# Reading an Interface: A Nanobody Against the Toxin CcdB

The target is CcdB, a bacterial toxin from Burkholderiales; toxins of this family poison DNA gyrase. The binder is a nanobody, a single antibody domain that reaches its target mainly through loops called CDRs, carried on a framework.

Target: MAQFDVYTNPMADQRARIPYWLDLQSDHIAQLGSRVIIPLRTLSSMGPRIDGLQPLVTVGQQELCADVPSVASFPARLLKTPHSSIATQRHDLIAALDYLLSGF

Starting nanobody: EVQLQASGGGFVQPGGSLRLSCAASGSDFSDLNMGWFRQAPGKEREFVSAITADSSGTSYYADSVKGRFTISRDNSKNTVYLQMNSLRAEDTATYYCAPWFKLFGRNAFLYWGQGTQVTVSS

Predicted complex (target, then binder):
């Protein structure tokens, strides 16, 4: 598991609205028993997005909202094999985290 | 690999009792909230009971089973139990156990392992 790994949402009844979870935890902090995750939401399940805090990302051919303010902790041992990675889209995600934490 | 195995189901007459077991393997579940849910054919999954991981071991029950069912856990055996008394026809379902969390605005269960069938019929 690595930062920006994308997991199929293991909660099947949520997948229509939240197809994936995104791992945001740094690769340098891998020894914790938990990972920091956010939901990747379908645009149809969202109200208005907050620019800069909820960036758009692409997983495969699907455009999704990275709902950074909905950050949560999840046990690492319960995460299965990643579906994919969006590390190439990290700039907007890191900027959203910085904005959430610092207001900039 | 984390695995959950529910067992102890069977056929029982109304008013009877069963004890379900949920054994976890591949990881220690003593630090996780655990729960039972059930699903009858053609119906949505229904919360039955949950027990927290904290030192108090707080138990929760759906109104439909309160007073009849008792959840417990034995962390030395990595196992959760559901004692079901005064069973009724409406308790007929497949019973599943799982860790549960409150994530992204909803309670959620992870890992729908193999369930165990409970059939209550005269």
């Amino acid at each position: 598991m690595a930062q920006f790994d994308v997991y199929t949402n293991p909660m099947a009844d949520q997948r229509a609205r939240i197809p994936y979870w995104l791992d945001l935890q740094s690769d340098h902090i891998a020894q914790l028993g938990s990972r920091v995750i956010i939901p990747l939401r379908t645009l149809s399940s969202m109200g208005p997005r907050i620019d800069g805090l909820q960036p758009l990302v692409t997983v495969g051919q699907q455009e999704l909202c990275a709902d950074v303010p909905s950050v949560a902790s999840f046990p690492a041992r319960l995460l299965k094999t990643p579906h994919s990675s969006i590390a190439t889209q990290r700039h907007d995600l890191i900027a959203a985290l910085d904005y959430l934490l610092s207001g900039f | 690999e984390v695995q959950l195995q529910a067992s102890g189901g069977g056929f029982v007459q109304p008013g009877g009792s069963l004890r379900l077991s949920c054994a976890a393997s591949g990881s220690d579940f003593s630090d996780l909230n655990m729960g039972w849910f059930r699903q009858a054919p053609g119906k949505e999954r229904e919360f039955v009971s949950a027990i927290t991981a904290d030192s108090s071991g707080t138990s929760y029950y759906a109104d439909s089973v309160k007073g009849r069912f008792t959840i417990s856990r034995d962390n030395s055996k990595n196992t959760v139990y559901l004692q079901m008394n005064s069973l009724r026809a409406e308790d007929t379902a497949t019973y599943y156990c799982a860790p549960w969390f409150k994530l992204f605005g909803r309670n959620a269960f992870l890992y729908w392992g193999q369930g165990t069938q409970v059939t209550v019929s005269s």

Residues are numbered sequentially along each chain shown, not by an antibody scheme.

The target's site mixes greasy and charged surface. Met11, Trp21, Ile37, Ile38, Pro39, Ala72, Phe74, Pro75 and Leu78 offer nonpolar contacts. Around them stand the positive Arg17, Arg41, Arg77 and Lys80 and the negative Asp13.

On the starting nanobody, CDR3 covers most of the greasy surface with Phe101, Leu103, Phe104 and Leu110. In CDR1, Ser27, Asp28 and Asp31 all engage the target's Arg77. From the framework, Val2 touches Leu78 and Arg45 pairs with Asp13.

Each candidate below edits the best design so far, called the template. The structures are computed, and so is each verdict, inferred from how favorably a structure model rates the interface; nothing here was measured.

## 1. Y111V

What happens if the binder's Tyr111, late in CDR3, becomes valine? Y111V is predicted to be tolerated, with no real change, and the template stays as it was. Tyr111 has no steady contact with the target in this template, and neither does Val111. Swapping a large aromatic side chain for a small nonpolar one therefore probably costs little because there is little here to lose.

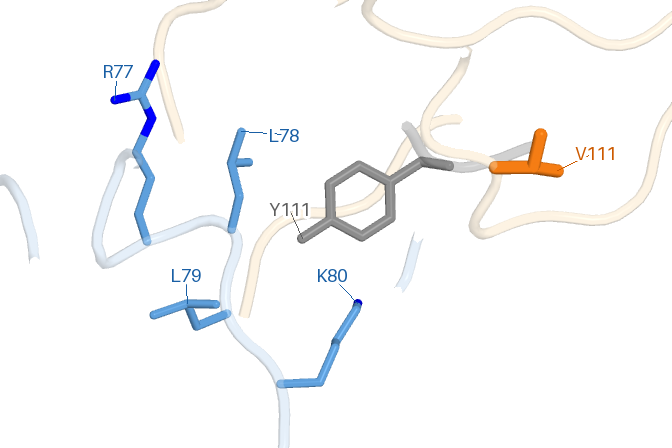
Close-up of Y111V near the target's Arg77, Leu78, Leu79 and Lys80, with the old side chain gray, the new one orange and the target's residues blue. The close-ups each come from a single predicted structure, whose polar contacts are dashed; a bond that most other predictions lack is treated as absent in the text.

## 2. D31E + F101P

Can CDR1 take a longer acid at position 31 while CDR3 trades Phe101 for proline? The pair is predicted to be strongly damaging, so the template is kept. In it, Asp31 forms a salt bridge with the target's Arg77, and Phe101 lies against Phe74, Pro75 and Leu78. With both edits, the model no longer places the binder reliably, so no new contacts can be read. Proline lacks phenylalanine's aromatic ring, which may matter here, but the pair does not show which edit does the harm.

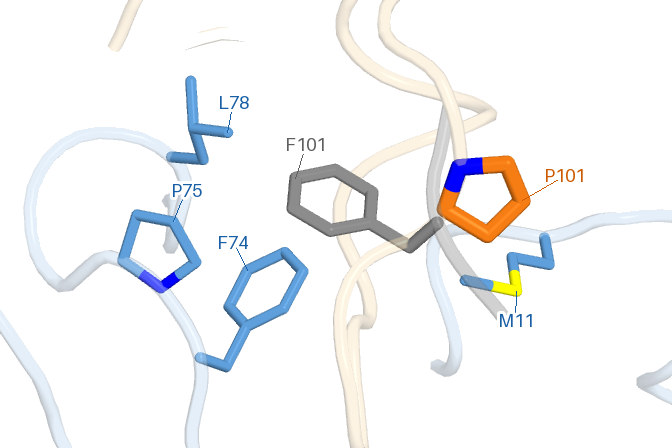
Close-up of F101P, laid onto the earlier design's pose, with the target's Met11, Phe74, Pro75 and Leu78.

## 3. F104N

Does the middle of CDR3 need an aromatic residue at 104, or will asparagine do? F104N is predicted to be strongly damaging, and the template does not change. Phe104 has the broadest contact of any binder residue, touching the target's Trp21, Ile37, Ile38, Pro39, Ser70 and Ala72. The asparagine version has no dependable placement. A small, polar side chain is likely a poor substitute on such a nonpolar surface.

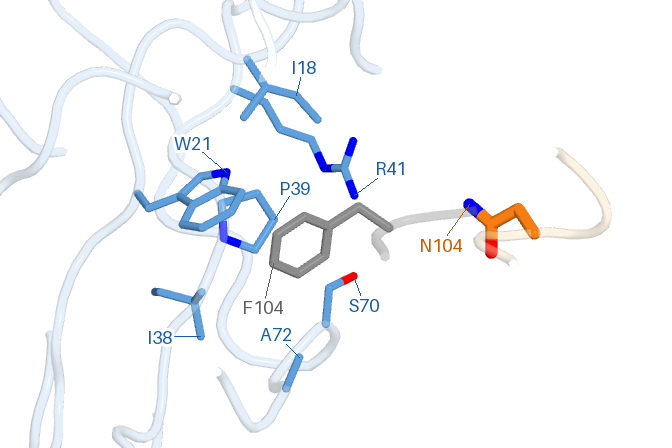
Close-up of F104N, laid onto the earlier design's pose, with the target's Ile18, Trp21, Ile38, Pro39, Arg41, Ser70 and Ala72.

## 4. L32R

Leu32 in CDR1 only grazes the target; could an arginine reach further? L32R is predicted to be strongly damaging, and the edit is dropped. The leucine makes light contact with Pro75, Arg77 and Leu78, while the arginine variant yields no trustworthy arrangement. A likely factor is charge: the edit brings a second positive group close to the target's Arg77.

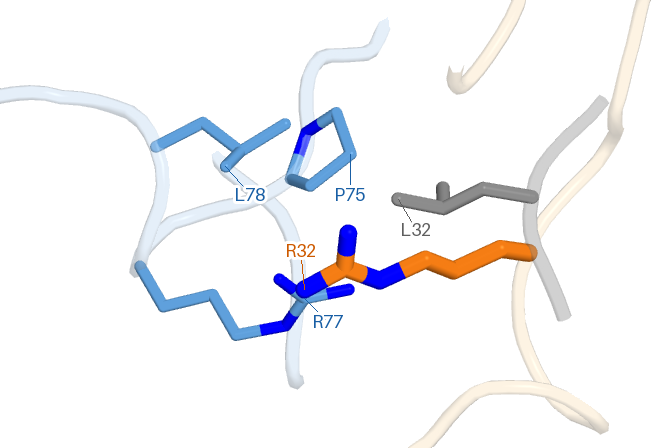
Close-up of L32R near the target's Pro75, Arg77 and Leu78.

## 5. L32P + F101A

What if Leu32 becomes proline and Phe101 shrinks to alanine? Together these edits are predicted to be strongly damaging, and the template carries on unchanged. Leu32 offers only light contact, but Phe101 covers the target's Phe74, Pro75 and Leu78. The modelled interface is too uncertain to read afterward. Alanine is probably too small to replace the phenylalanine's contacts, though the proline in CDR1 could be equally to blame.

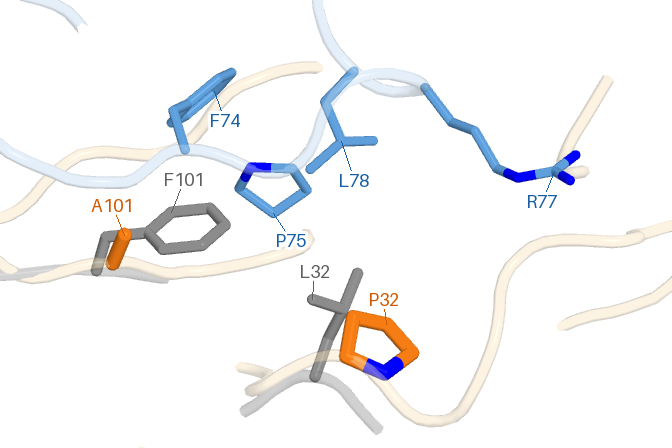
Close-up of F101A and L32P near the target's Phe74, Pro75, Arg77 and Leu78.

## 6. S27P + F101A + F104M

Can methionine stand in for Phe104 while Ser27 becomes proline and Phe101 becomes alanine? The trio is predicted to be strongly damaging, and none of it is carried forward. The template's Ser27 hydrogen-bonds to the target's Arg77, and its two phenylalanines cover much of the nonpolar surface. No reliable binding arrangement survives the edits. Proline's side chain cannot make serine's hydrogen bond, which may contribute, but the three effects cannot be separated.

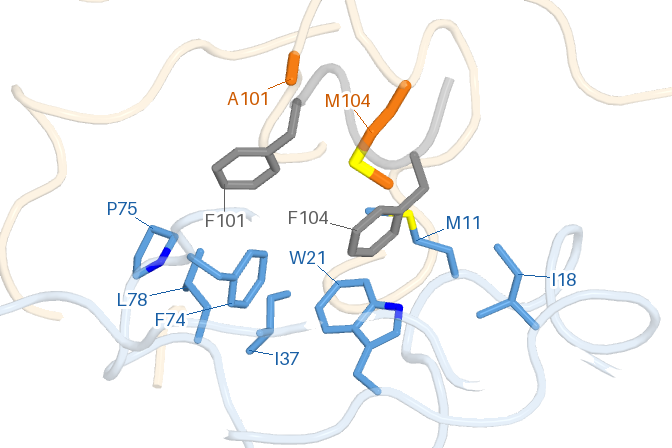
Close-up of F104M and F101A, laid onto the earlier design's pose, with the target's Met11, Ile18, Trp21, Ile37, Phe74, Pro75 and Leu78.

## 7. L32D

If the neighbor is Arg77, would an acid at position 32 do better? L32D is predicted to be damaging, and the template stands. The new Asp32 does form a salt bridge with the target's Arg77. Yet Asp31 loses its own salt bridge to that arginine, and Asp28 loses the hydrogen bond from its backbone. The new acid probably competes for a partner already in use, so the exchange brings no net benefit.

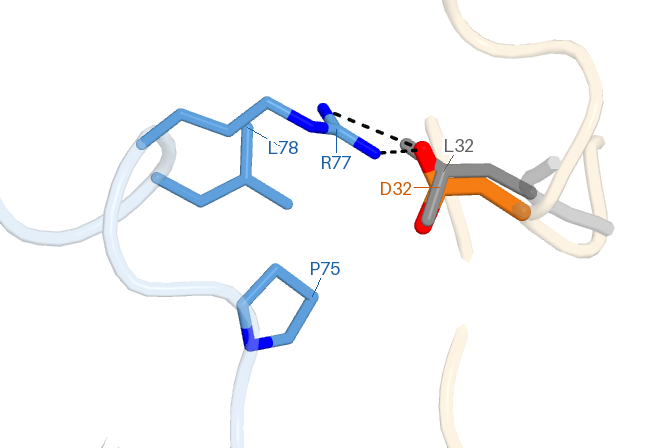
Close-up of L32D near the target's Pro75, Arg77 and Leu78.

## 8. L103H

Leu103 sits in CDR3 among greasy neighbors; can histidine take its place? L103H is predicted to be strongly damaging, so leucine remains in the template. Leu103 touches the target's Met11, Trp21 and Phe74, whereas the histidine variant has no settled position in the model. Histidine is more polar than leucine, and that likely suits these nonpolar partners poorly.

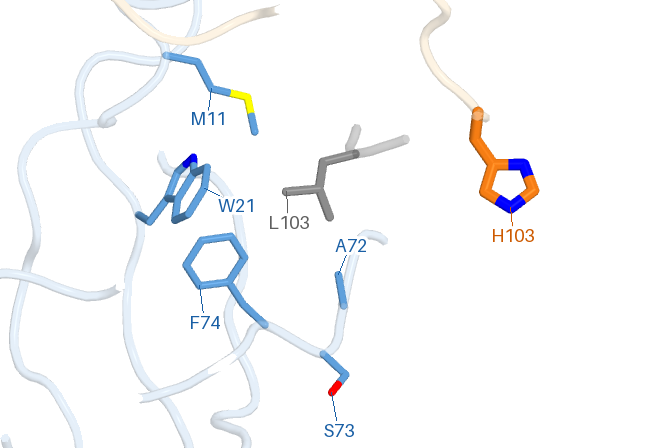
Close-up of L103H, laid onto the earlier design's pose, with the target's Met11, Trp21, Ala72, Ser73 and Phe74.

## 9. F101Y + F104V + Y111V

Do gentler swaps work, with tyrosine at 101 and valine at both 104 and 111? This combination is predicted to be strongly damaging, and the template is again retained. Tyr101 keeps an aromatic ring and Val104 stays nonpolar, yet the binder's placement becomes unreliable. Y111V alone is tolerated on this same template, so the trouble probably involves one or both of the other edits. Valine's smaller size at 104 is a plausible contributor, not an isolated cause.

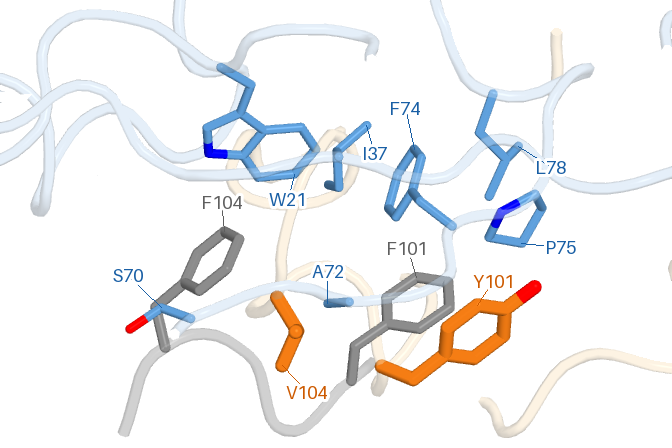
Close-up of F104V and F101Y, laid onto the earlier design's pose, with the target's Trp21, Ile37, Ser70, Ala72, Phe74, Pro75 and Leu78.

## 10. L32T + A108F + F109W

Would bulkier aromatics at CDR3 positions 108 and 109, with threonine at 32, gain more surface? They are predicted to be damaging as a set, and the template does not move. Ala108 rests against the target's Met11, and Phe109 brushes the same residue. The edited version cannot be placed with confidence. Extra bulk near Met11 may be hard to fit, but the three edits are not separated.

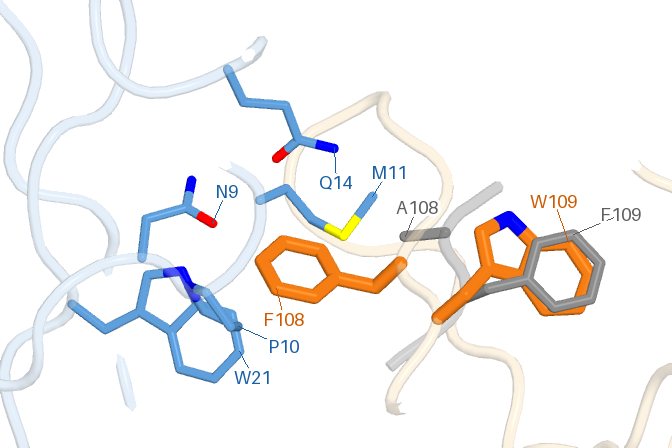
Close-up of A108F and F109W near the target's Asn9, Pro10, Met11, Gln14 and Trp21.

## 11. L110V

How much of Leu110, near the end of CDR3, is really needed? L110V is predicted to be tolerated, about level with the template, which keeps its leucine. Leu110 touches the target's Pro10, Met11, Phe74 and Leu78; Val110 keeps only Pro10 and Met11. Valine is shorter but still nonpolar, which probably lets it preserve enough of this contact.

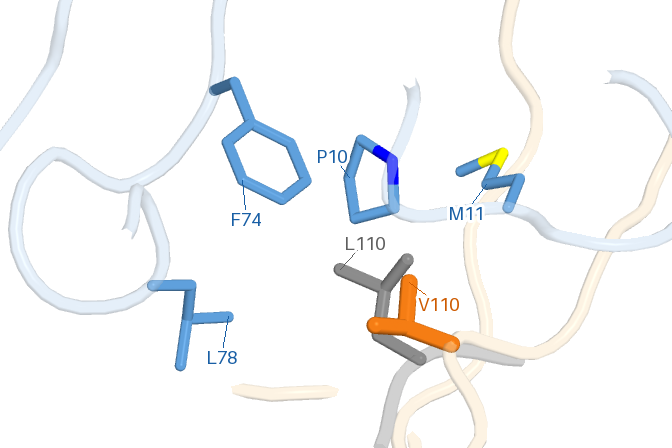
Close-up of L110V near the target's Pro10, Met11, Phe74 and Leu78.

## 12. R106S

Arg106 in CDR3 lies close to the target's Arg17; what if it becomes serine? R106S is predicted to be advantageous and becomes part of the template. The old side chain places one positive charge near another. The new Ser106 instead hydrogen-bonds to the target's Gln14. Relief from that like-charge pairing likely helps, perhaps along with the new bond.

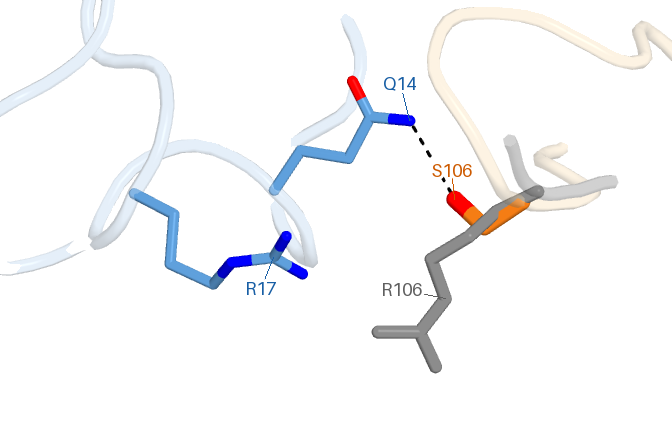
Close-up of R106S near the target's Gln14 and Arg17.

## 13. N107W + A108G

Next to the new serine, can CDR3 take tryptophan at 107 and glycine at 108? The two edits together are predicted to be advantageous, and both join the template. Their direct contacts are slim: Trp107 and Gly108 each only skim the target's Met11, and Ala108's firmer contact there is gone. Elsewhere, Glu1 now meets Lys80 and Tyr111 meets Pro10. The benefit may come from such indirect shifts, but neither edit can claim it alone.

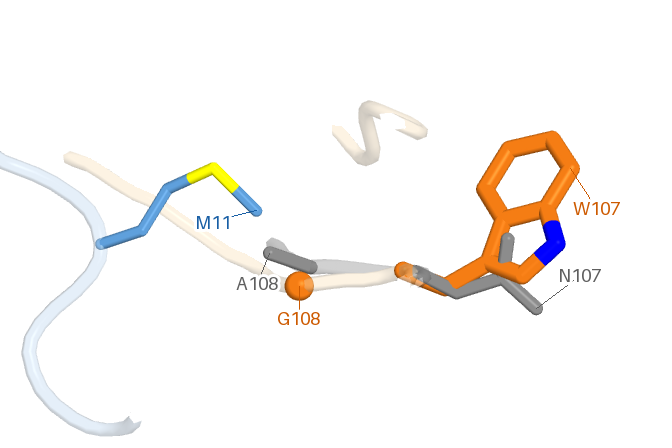
Close-up of A108G and N107W near the target's Met11.

## 14. Y111F

Tyr111 now touches the target, so does its hydroxyl group matter? Y111F is predicted to be damaging, and tyrosine stays in the template. Tyr111 contacts Pro10, Leu78 and Lys80, and its side chain hydrogen-bonds to the backbone of Leu78. Phe111 keeps Leu78 and Lys80 and adds Phe74, but it loses Pro10 and the hydrogen bond. Phenylalanine has no hydroxyl with which to make that bond, a likely reason for the loss.

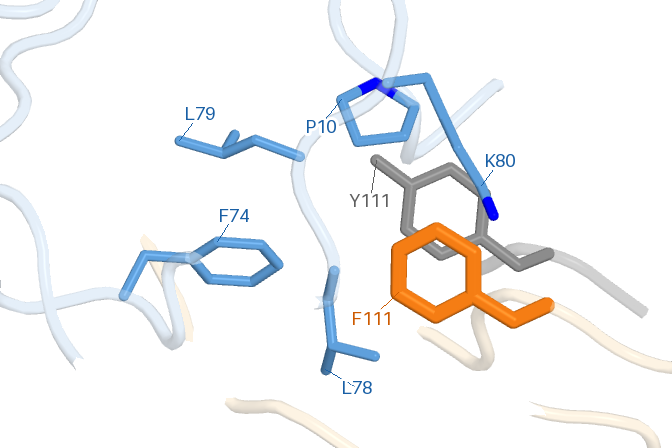
Close-up of Y111F near the target's Pro10, Phe74, Leu78, Leu79 and Lys80.

## 15. D31L + S106D + F109M

Could an acid at 106 exploit the target's Arg17, with leucine at 31 and methionine at 109? The set is predicted to be damaging, and the template is left alone. Asp106 does gain a salt bridge with Arg17 but gives up the hydrogen bond to Gln14. Leu31 has no steady contact, and although Asp28 forms a new salt bridge with Arg77, Ser27's bond to that arginine disappears. So does Arg45's salt bridge with Asp13. Met109, like Phe109, touches the target only lightly. Uncharged Leu31 cannot replace Asp31's salt bridge, which may weigh in the result, but no single edit is isolated.

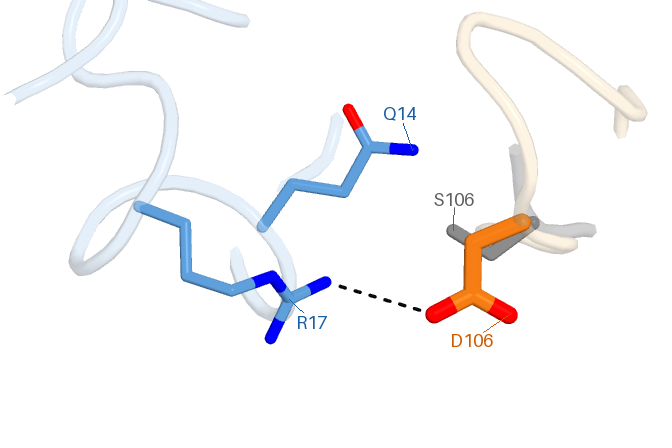
Close-up of S106D near the target's Gln14 and Arg17.

## 16. L32V + K102F + L110V

What do three nonpolar replacements do together, one in CDR1 and two in CDR3? They are predicted to be advantageous, and all three enter the template. Val32 makes lighter contact than Leu32 did, now grazing Arg77 and Leu78. Phe102, like Lys102, has no steady contact, and Val110 keeps Pro10 and Met11 but loses Phe74. The one clear gain is the binder's Phe29 against Leu78. These contacts do not fully explain the improvement, and the credit cannot be divided.

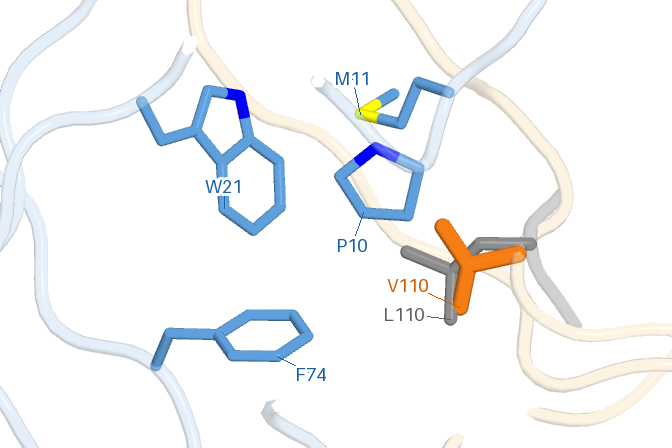
Close-up of L110V near the target's Pro10, Met11, Trp21 and Phe74.

## 17. L103F + F104D + Y111F

Can Phe103 take over the greasy surface while Asp104 seeks out positive charge and Phe111 replaces tyrosine? This trio is predicted to be damaging, so the template persists. Phe103 spreads over Met11, Trp21, Ile37, Pro39 and Ala72. Asp104 forms salt bridges with the target's Arg17 and Arg41, but abandons nearly all of Phe104's nonpolar contact. Phe111 again lacks the hydrogen bond to Leu78's backbone. The new charge pairs probably do not repay what is lost, although the edits remain entangled.

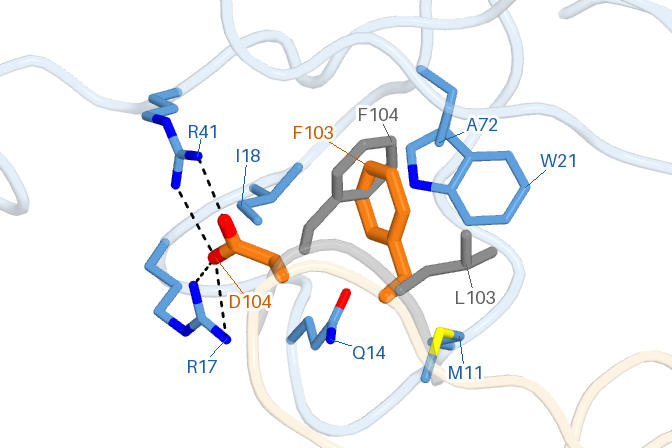
Close-up of L103F and F104D near the target's Met11, Gln14, Arg17, Ile18, Trp21, Arg41 and Ala72.

## 18. S106R + W107N

What if CDR3 gets back its original Arg106 and Asn107? The double reversal is predicted to be strongly damaging, and serine and tryptophan stay. Ser106's hydrogen bond to Gln14 and Trp107's slight touch on Met11 give way to an arrangement the model cannot settle. Renewed like charge near the target's Arg17 may contribute. It cannot be the whole story, since the starting nanobody carried both residues and still had a readable interface.

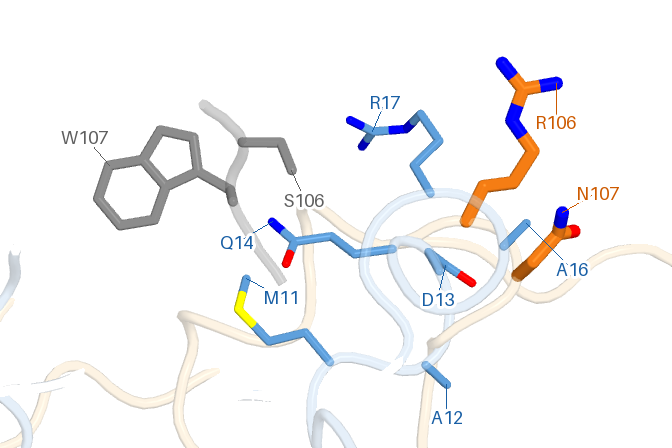
Close-up of S106R and W107N, laid onto the earlier design's pose, with the target's Met11, Ala12, Asp13, Gln14, Ala16 and Arg17.

## The design that results

The overall best is the template left standing, which combines R106S, N107W, A108G, L32V, K102F and L110V. It is predicted to be far better than the starting nanobody, though whether it really binds is unknown.

Final nanobody: EVQLQASGGGFVQPGGSLRLSCAASGSDFSDVNMGWFRQAPGKEREFVSAITADSSGTSYYADSVKGRFTISRDNSKNTVYLQMNSLRAEDTATYYCAPWFFLFGSWGFVYWGQGTQVTVSS

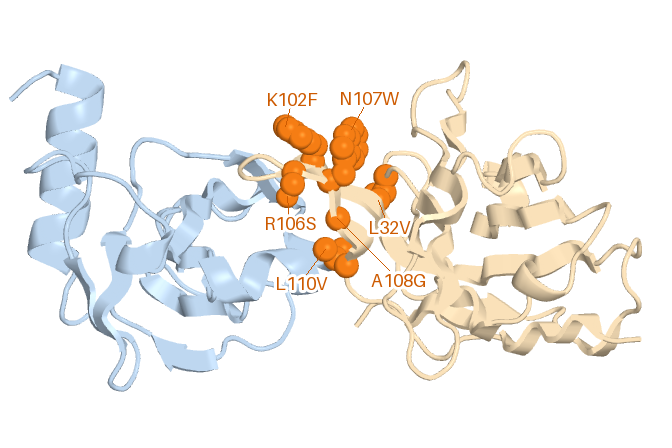
The whole final complex, with the target pale blue, the binder pale orange and the side chains that differ from the start shown as orange spheres.

## What this target wants from a binder

The predictions favor a greasy CDR3 core. Position 104 wants a large aromatic: asparagine alone is strongly damaging, and methionine, valine and aspartate all appear in losing combinations. Position 103 favors leucine over histidine; phenylalanine there is tested only alongside other edits. Phenylalanine at 101 is best kept, with the caution that its replacements never appear alone. Position 110 is more forgiving, accepting leucine or valine.

At the edge of the site, small and uncharged serine suits 106, beside the target's Arg17 and Gln14. Arginine there is disfavored, and aspartate's salt bridge does not rescue the set it belongs to. Tryptophan at 107 and glycine at 108 are favored as a pair. Tyrosine at 111 earns its place once it reaches Leu78, because its hydroxyl can then hydrogen-bond; before that, valine does equally well.

In CDR1, the target's Arg77 is already served by Ser27, Asp28 and Asp31, an arrangement worth keeping, although edits at 27 and 31 are tested only in company. Position 32 should stay nonpolar, since either charge is damaging there. The broader caution is to avoid trading nonpolar cover for a new charge pair: a salt bridge can form in the model while the interface as a whole is predicted to get worse.